Changing an antibody Fv against a nuclear transport factor 2 family protein

The target was a nuclear transport factor 2 family protein from Burkholderiaceae: MEDHLLILHLLQDYLDALHKGDATSLSEVFDADAAVIGMVRGEAVHKPVATYLDGVANRKSPQALGEPYRMQILSVQVVGHIASANVHVPLLGNNYYNFLSLRKRDGRWWIVNKLYAHVDT

The starting Fv, numbered sequentially along each chain, was: VH: EVQLLESGGGLVQPGGSLRLSCAVSGIFVSNLFMNWVRQAPGKGLEWIGIIATERLINYATWAKGRFTISRDNSKNTVYLQMNSLRAEDTAVYYCARLRLHRYDHAALILWGQGTLVTVSS VL: DIQMTQSPSSVSASVGDRVTITCQSSPSVNIEGLSWYQQKPGKAPKLLIYEASTLQSGVPSRFSGSGSGTDFTLTISSLQPEDFATYYCGGLDISNIPFTFGGGTKVEIK

This is the structural model for those sequences.
């Protein structure tokens, strides 16, 4: 399967898992050593993905709160075995943008870094 | 709730052209793998093609050259342009969302109601 | 393009019967994750089974799917009145991204 399609598929899984608050499904798209780095309303965030997933598991999900699905894949760029993706993630009262770094390992794509911020509107 | 709604069907003469629309609500169409499928009266389902991005479009061999799939993300709509229509193109036309699961499983998980195209003099 | 051969084309059955429908791809083409669809007259198809054997949410357990490679089976273990419909298999050749349906199987009241 073409790498662009594989990454679009991964991003659909990522967004669906965020909407559902499904930390197990999220863990399947992240590299175990991935970092989550960001800025939320003036507060810096830097945590391992395992800590991030635990946070997802212990909050009410957008789906449980009845939020509309407003997330959107903005762009994907693939160069060999590395890729980047931009995703808009408005959920739980925040207007997040994600810059995701991805790599291909053993025929499978993984998110290795999530860089994100809340953007005031 | 994600919904798909086809429109633009009707009566057209042989040799004519018609553009069908599939309006998507509840999710951005840019997140989806969208398909067209048709069904002639009393006959089975026939896959036409798929659009994942403007650059990732594929067709059944019989449809290539006469049918063109496109989308307009600003209108959240997928199109099927049909040219050089023949009587055998008379069918109900469905749009449907394809979902990949892992790298090797796919299903048409969500279908529109369909729109009827009749090609007759 | 993949060719999917579905059999039988129709079956007459009674409520309570076991119904088996088969789907075969071209011998040179393996299908991964074959799916099954139910269609009632005047309605759009709906997904029953994906990944050859996984039931879609809300589908009764009397439906089951099996098979791999080129040969697949849908079984209805005890036919119910609402199961009289037309059934289609569908497959994607992951390497080429074409999707193809079988010809359909109409399940009718005997």

All structures and binding effects here were model predictions, and experiments might show otherwise.

1. The first candidate changed heavy Asn31 to Trp and light Ile94 to Glu. The asparagine hydrogen-bonded to the backbone of target Met71 and Ile73; the isoleucine grazed target Met1. With these changes, the binder was predicted to grip the target far worse. No reliable pose emerged. Tryptophan may have been too bulky, though neither change was tested alone.

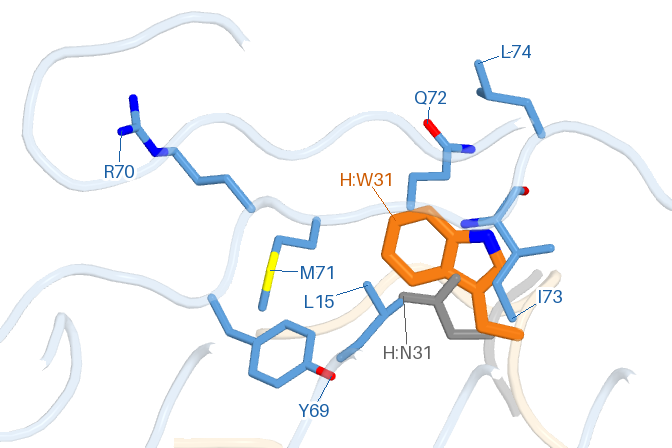
Heavy Asn31 (gray) to Trp (orange), overlaid on the parent pose, with target residues including Met71 and Ile73 in blue. Throughout, dashed lines are the polar contacts of just the one model drawn; the discussion ignores those that don't recur across predictions.

2. Next came heavy Asn31 to Val, Arg99 to Leu and Tyr103 to Ile. Asn31 bonded to target backbone, Arg99 formed salt bridges with target Asp13 and Asp16, and Tyr103 lay against target Leu6, His9 and Arg108. Predicted binding deteriorated sharply. The complex could not be placed confidently, perhaps because aliphatic side chains cannot replace polar bonds.

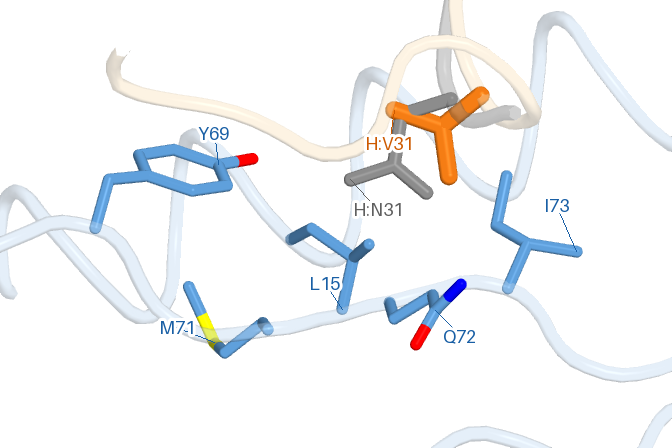
Heavy Asn31 to Val, overlaid on the parent pose, near target Met71, Gln72 and Ile73.

3. This candidate changed heavy Gly26 to Pro, Phe28 to His and Arg99 to Lys. Respectively, the old residues brushed target Tyr69, covered target Arg70 through Gln72, and paired with the target aspartates. Predicted affinity worsened greatly. Without a trustworthy pose, the cause remained open.

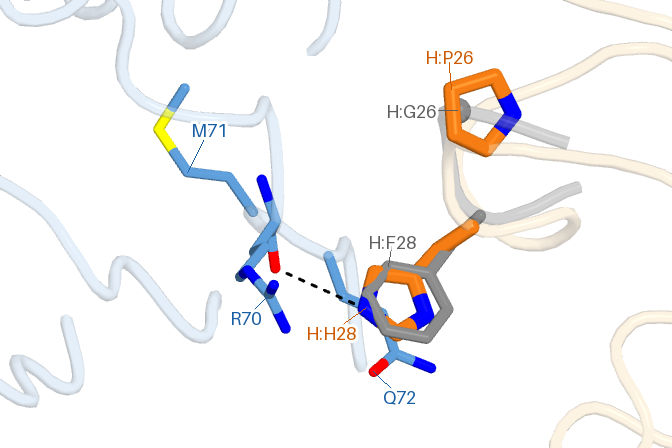
Heavy Phe28 to His and Gly26 to Pro, with target Arg70, Met71 and Gln72.

4. Heavy Ser30 to Asn replaced a residue hydrogen-bonded to target Gln72. Computationally, this candidate bound favorably compared with the parent sequence, and succeeded it. Asparagine kept that bond and added one to the backbone of target Ile73, probably because its longer side chain reached the strand.

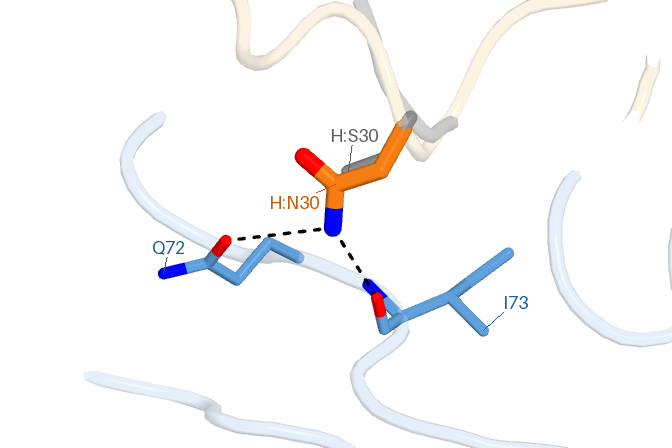
Heavy Ser30 to Asn, beside target Gln72 and Ile73.

5. Heavy Phe33 to Gly came with heavy Leu56 to His. The phenylalanine rested on target Leu5, Leu8, His9 and Gln12, the leucine on target His4. So changed, the binder was expected to bind more loosely, and the parent sequence stayed. Histidine bonded to target His4 and touched Met1, but glycine scarcely reached the helix. The lost packing may have outweighed those gains.

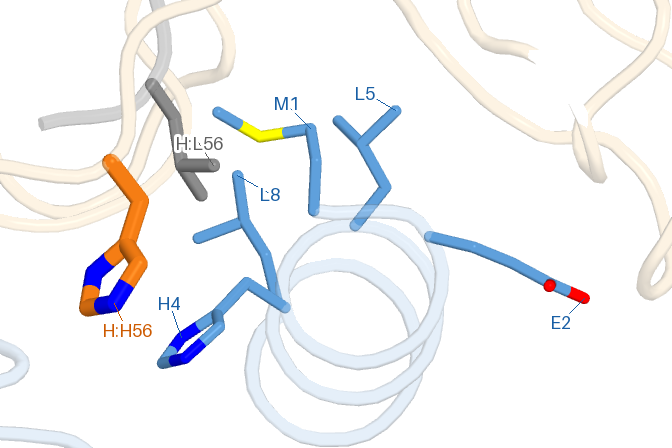
Heavy Leu56 to His, near target Met1, His4 and Leu5.

6. Heavy Gly26 to Arg altered a residue that only skimmed target Tyr69. With it, the modelled grip was far worse. Arginine gained no contact, while heavy Asn31 and Phe33 lost some packing. Glycine may have permitted a necessary loop shape, which would also fit the proline candidate.

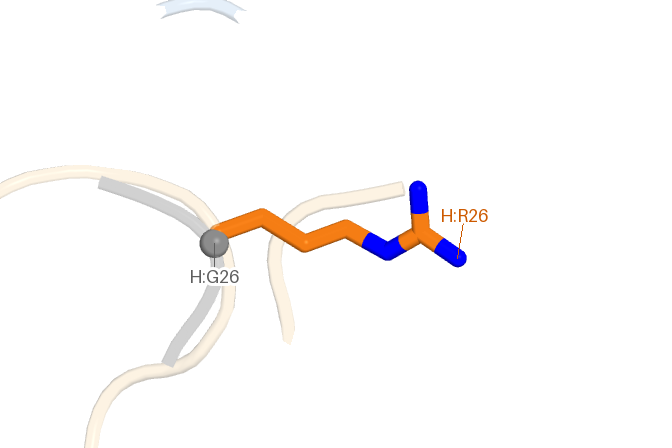
Heavy Gly26 to Arg, with no target residue close enough to draw.

7. Heavy Arg55 to Glu and light Ser95 to Lys replaced residues without steady target contact. Predicted binding improved, and both entered the parent sequence. Glutamate made no lasting contact either, and lysine just reached target Glu2. The contacts explained little, though better charge matching was plausible.

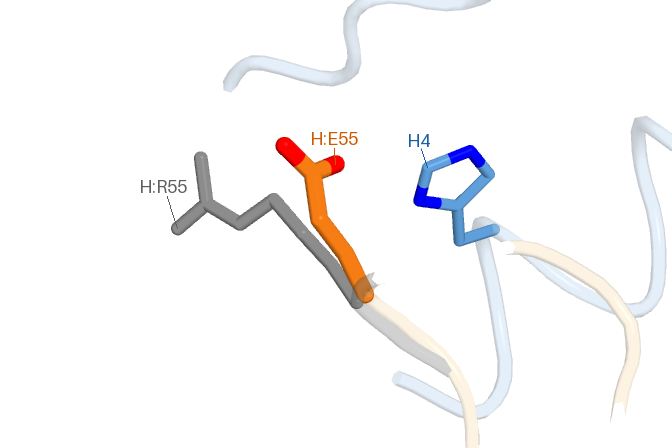
Heavy Arg55 to Glu, near target His4.

8. Heavy Thr53 to Ser trimmed a residue lightly touching target His4 and Leu8. Predicted affinity was roughly maintained, and the parent sequence was retained. Serine made the same faint contacts, suggesting the methyl group contributed little.

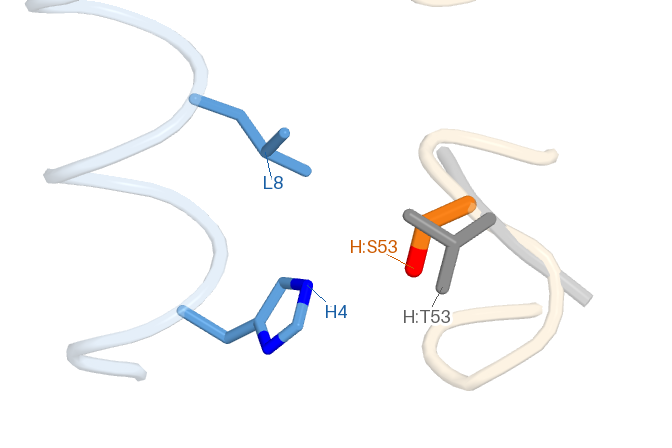
Heavy Thr53 to Ser, beside target His4 and Leu8.

9. Heavy Phe28 to Thr and Phe33 to Ser removed rings lying on target Arg70 and Gln72 and on the target's first helix, respectively. Computationally, this candidate bound unfavorably compared with the parent sequence. Ser33 bonded to target His9, and heavy Arg97 to target Gln12, but Thr28 made only glancing contacts and heavy Asn30 lost its bond to target Gln72. Losses along the strand may have dominated.

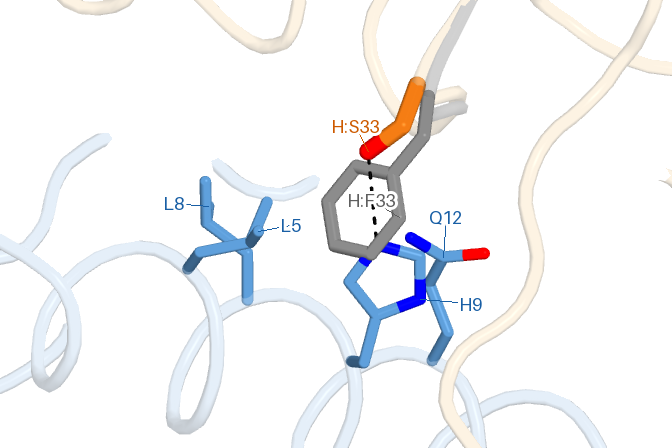
Heavy Phe33 to Ser, facing target Leu5, Leu8, His9 and Gln12.

10. This candidate combined heavy Phe33 to Ser, heavy Thr53 to Ser and light Leu92 to Phe. Phe33 covered the target helix, Thr53 grazed it, and Leu92 had no stable contact. Once changed, the binder was predicted to bind more tightly, and became the parent sequence. Ser33 bonded to target His9, Ser53 bonded to target His4, and Phe92 settled against target Leu5. Heavy Arg97 and Arg99 gained bonds to target Gln12. Perhaps the smaller residue 33 admitted polar partners while the new ring restored packing, but no change could take sole credit.

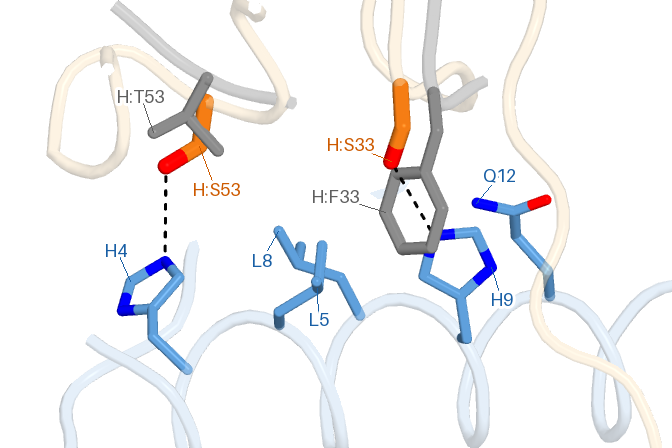
Heavy Phe33 to Ser and Thr53 to Ser, with target His4, Leu5, His9 and Gln12.

11. Heavy Asn30 to Val and Asn31 to Ser replaced the amides bonded to target Gln72 and the backbone of target Met71 and Ile73. Modelled binding deteriorated. Valine made no hydrogen bonds, and serine held target Ile73 but not Met71. The paired asparagines apparently matched this strand better.

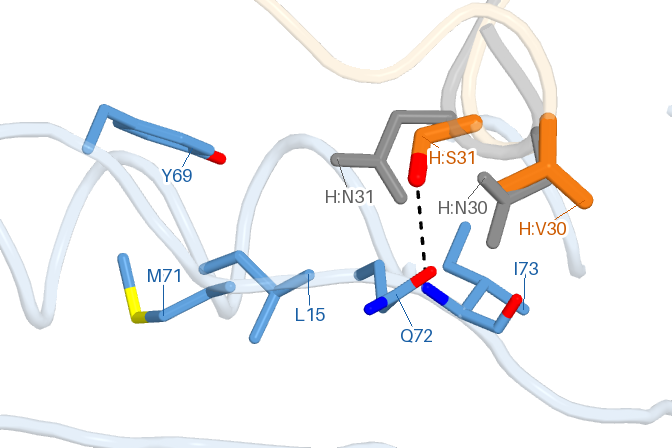
Heavy Asn30 to Val and Asn31 to Ser, along target Met71, Gln72 and Ile73.

12. Heavy Phe28 to Thr, now alone, removed the ring from target Arg70 and Gln72. Computed affinity worsened. Threonine bonded to the backbone of target Met71, but contact with Arg70 vanished, as did heavy Asn30's bond to target Gln72. The ring probably supplied surface and steadied its neighbor.

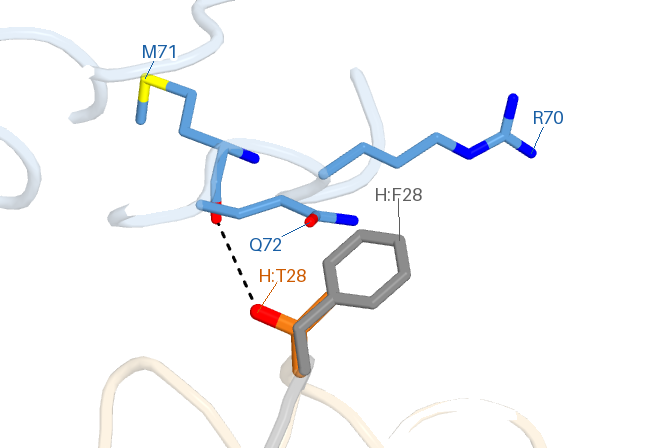
Heavy Phe28 to Thr, beside target Arg70, Met71 and Gln72.

13. Heavy Ser53 to Asp altered a hydrogen-bond partner of target His4. Computationally, this candidate bound comparably to the parent sequence, which kept its serine. Aspartate preserved the bond and added packing there, suggesting that several small polar residues suited this position.

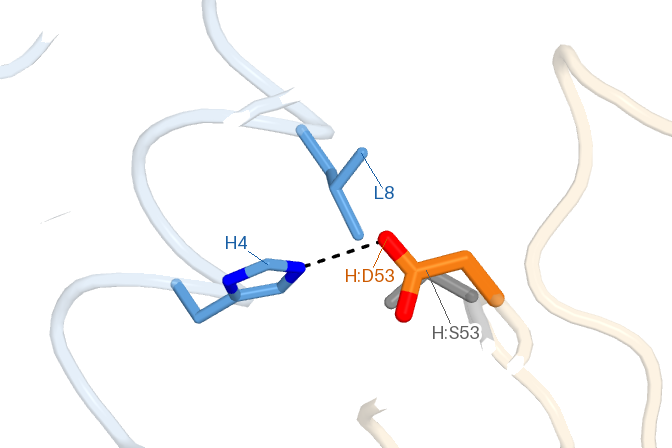
Heavy Ser53 to Asp, near target His4 and Leu8.

14. Heavy Ser53 to Phe accompanied heavy Tyr103 to Arg. The serine bonded to target His4; the tyrosine lay against target Leu6 and Arg108 and bonded to the backbone of Gly107 and Trp109. With both adopted, the binder was expected to bind more loosely. Phenylalanine reached target Leu8 and Ile73 through Val76, while arginine hardly touched the target. Losing the tyrosine was a plausible cause, though not an isolated one.

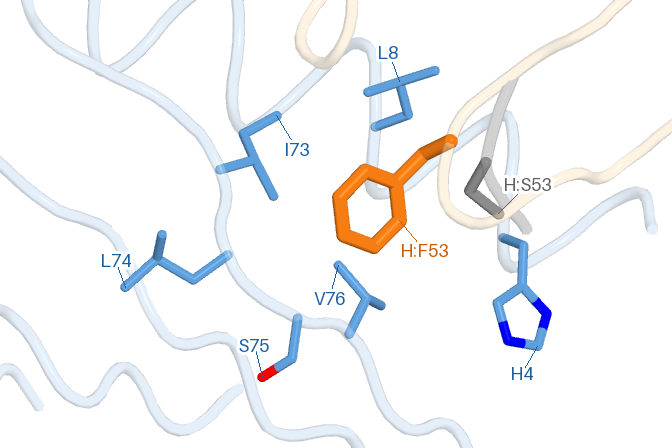
Heavy Ser53 to Phe, with target His4, Leu8 and Ile73 through Val76.

15. Heavy Arg97 to Lys swapped a residue hydrogen-bonded to target Gln12. With lysine, the binder was predicted to grip far worse. Lysine found no steady partner, and heavy Arg99 lost its hold on target Gln12 and Asp16. Since the charge was conserved, arginine's branched guanidinium group probably organized this network.

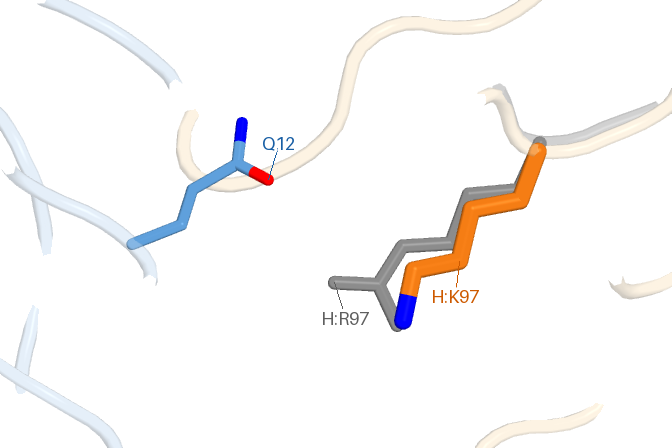
Heavy Arg97 to Lys, near target Gln12.

16. Heavy Ser33 to Leu replaced a hydrogen-bond partner of target His9. Predicted binding deteriorated greatly. Leucine pressed against target Leu5 and Leu8, but heavy Leu56 and light Phe92 lost contact with that Leu5, and heavy Ser53 lost its bond to target His4. In this setting, bulk seemed to crowd out neighbors.

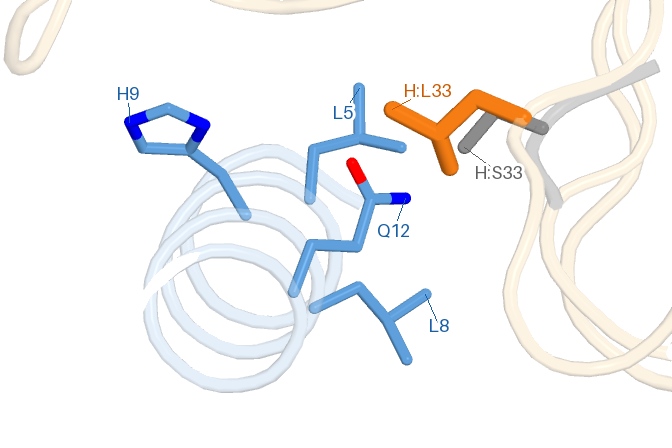
Heavy Ser33 to Leu, facing target Leu5, Leu8, His9 and Gln12.

17. This candidate changed heavy Phe28 to Thr, Ser33 to Ala and Glu55 to Arg. Phe28 covered target Arg70 and Gln72, Ser33 bonded to target His9, and Glu55 by now leaned on target His4. Predicted affinity worsened severely. No dependable pose emerged to explain it, although Thr28 alone had already been unfavorable.

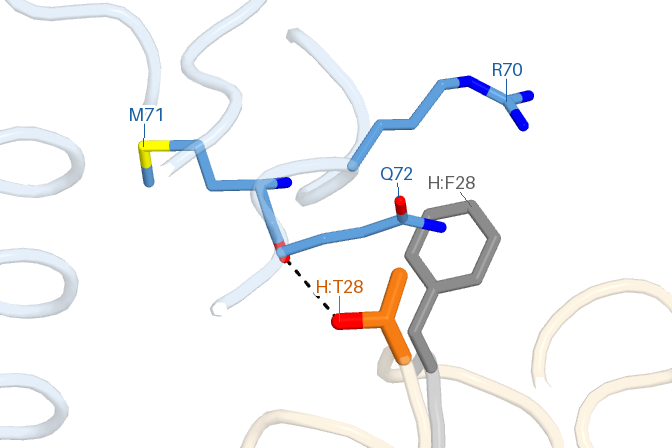
Heavy Phe28 to Thr, with target Arg70, Met71 and Gln72.

The best design was candidate 10, predicted to bind far better than the start. It carried heavy Asn30, Ser33, Ser53 and Glu55, with light Phe92 and Lys95: VH: EVQLLESGGGLVQPGGSLRLSCAVSGIFVNNLSMNWVRQAPGKGLEWIGIIASEELINYATWAKGRFTISRDNSKNTVYLQMNSLRAEDTAVYYCARLRLHRYDHAALILWGQGTLVTVSS VL: DIQMTQSPSSVSASVGDRVTITCQSSPSVNIEGLSWYQQKPGKAPKLLIYEASTLQSGVPSRFSGSGSGTDFTLTISSLQPEDFATYYCGGFDIKNIPFTFGGGTKVEIK

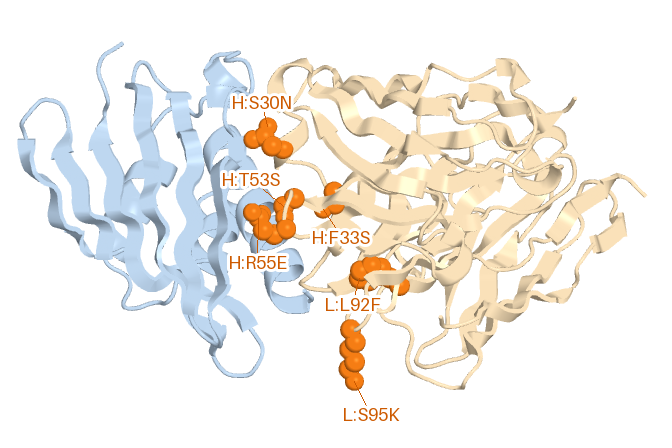
The final complex, with the target pale blue, the binder pale orange and changed side chains as orange spheres.

The predictions favored a binder that held both the target's first helix and its strand around Gln72. Along the strand, they favored an aromatic ring at heavy 28 and asparagines at heavy 30 and 31 to bond to the backbone. On the helix, they favored arginines at heavy 97 and 99 for target Gln12, Asp13 and Asp16, and small polar residues at heavy 33 and 53 for target His9 and His4, in combination with light Phe92. That ring joined heavy Leu56, heavy Leu100 and light Ile97 around target Leu5, while heavy Tyr103 spanned target Leu6 and the backbone near Trp109.

Among single changes, the predictions disfavored arginine at heavy 26, threonine at heavy 28, leucine at heavy 33 and even lysine at heavy 97. Overall, they favored added contacts that left the neighboring hydrogen bonds intact.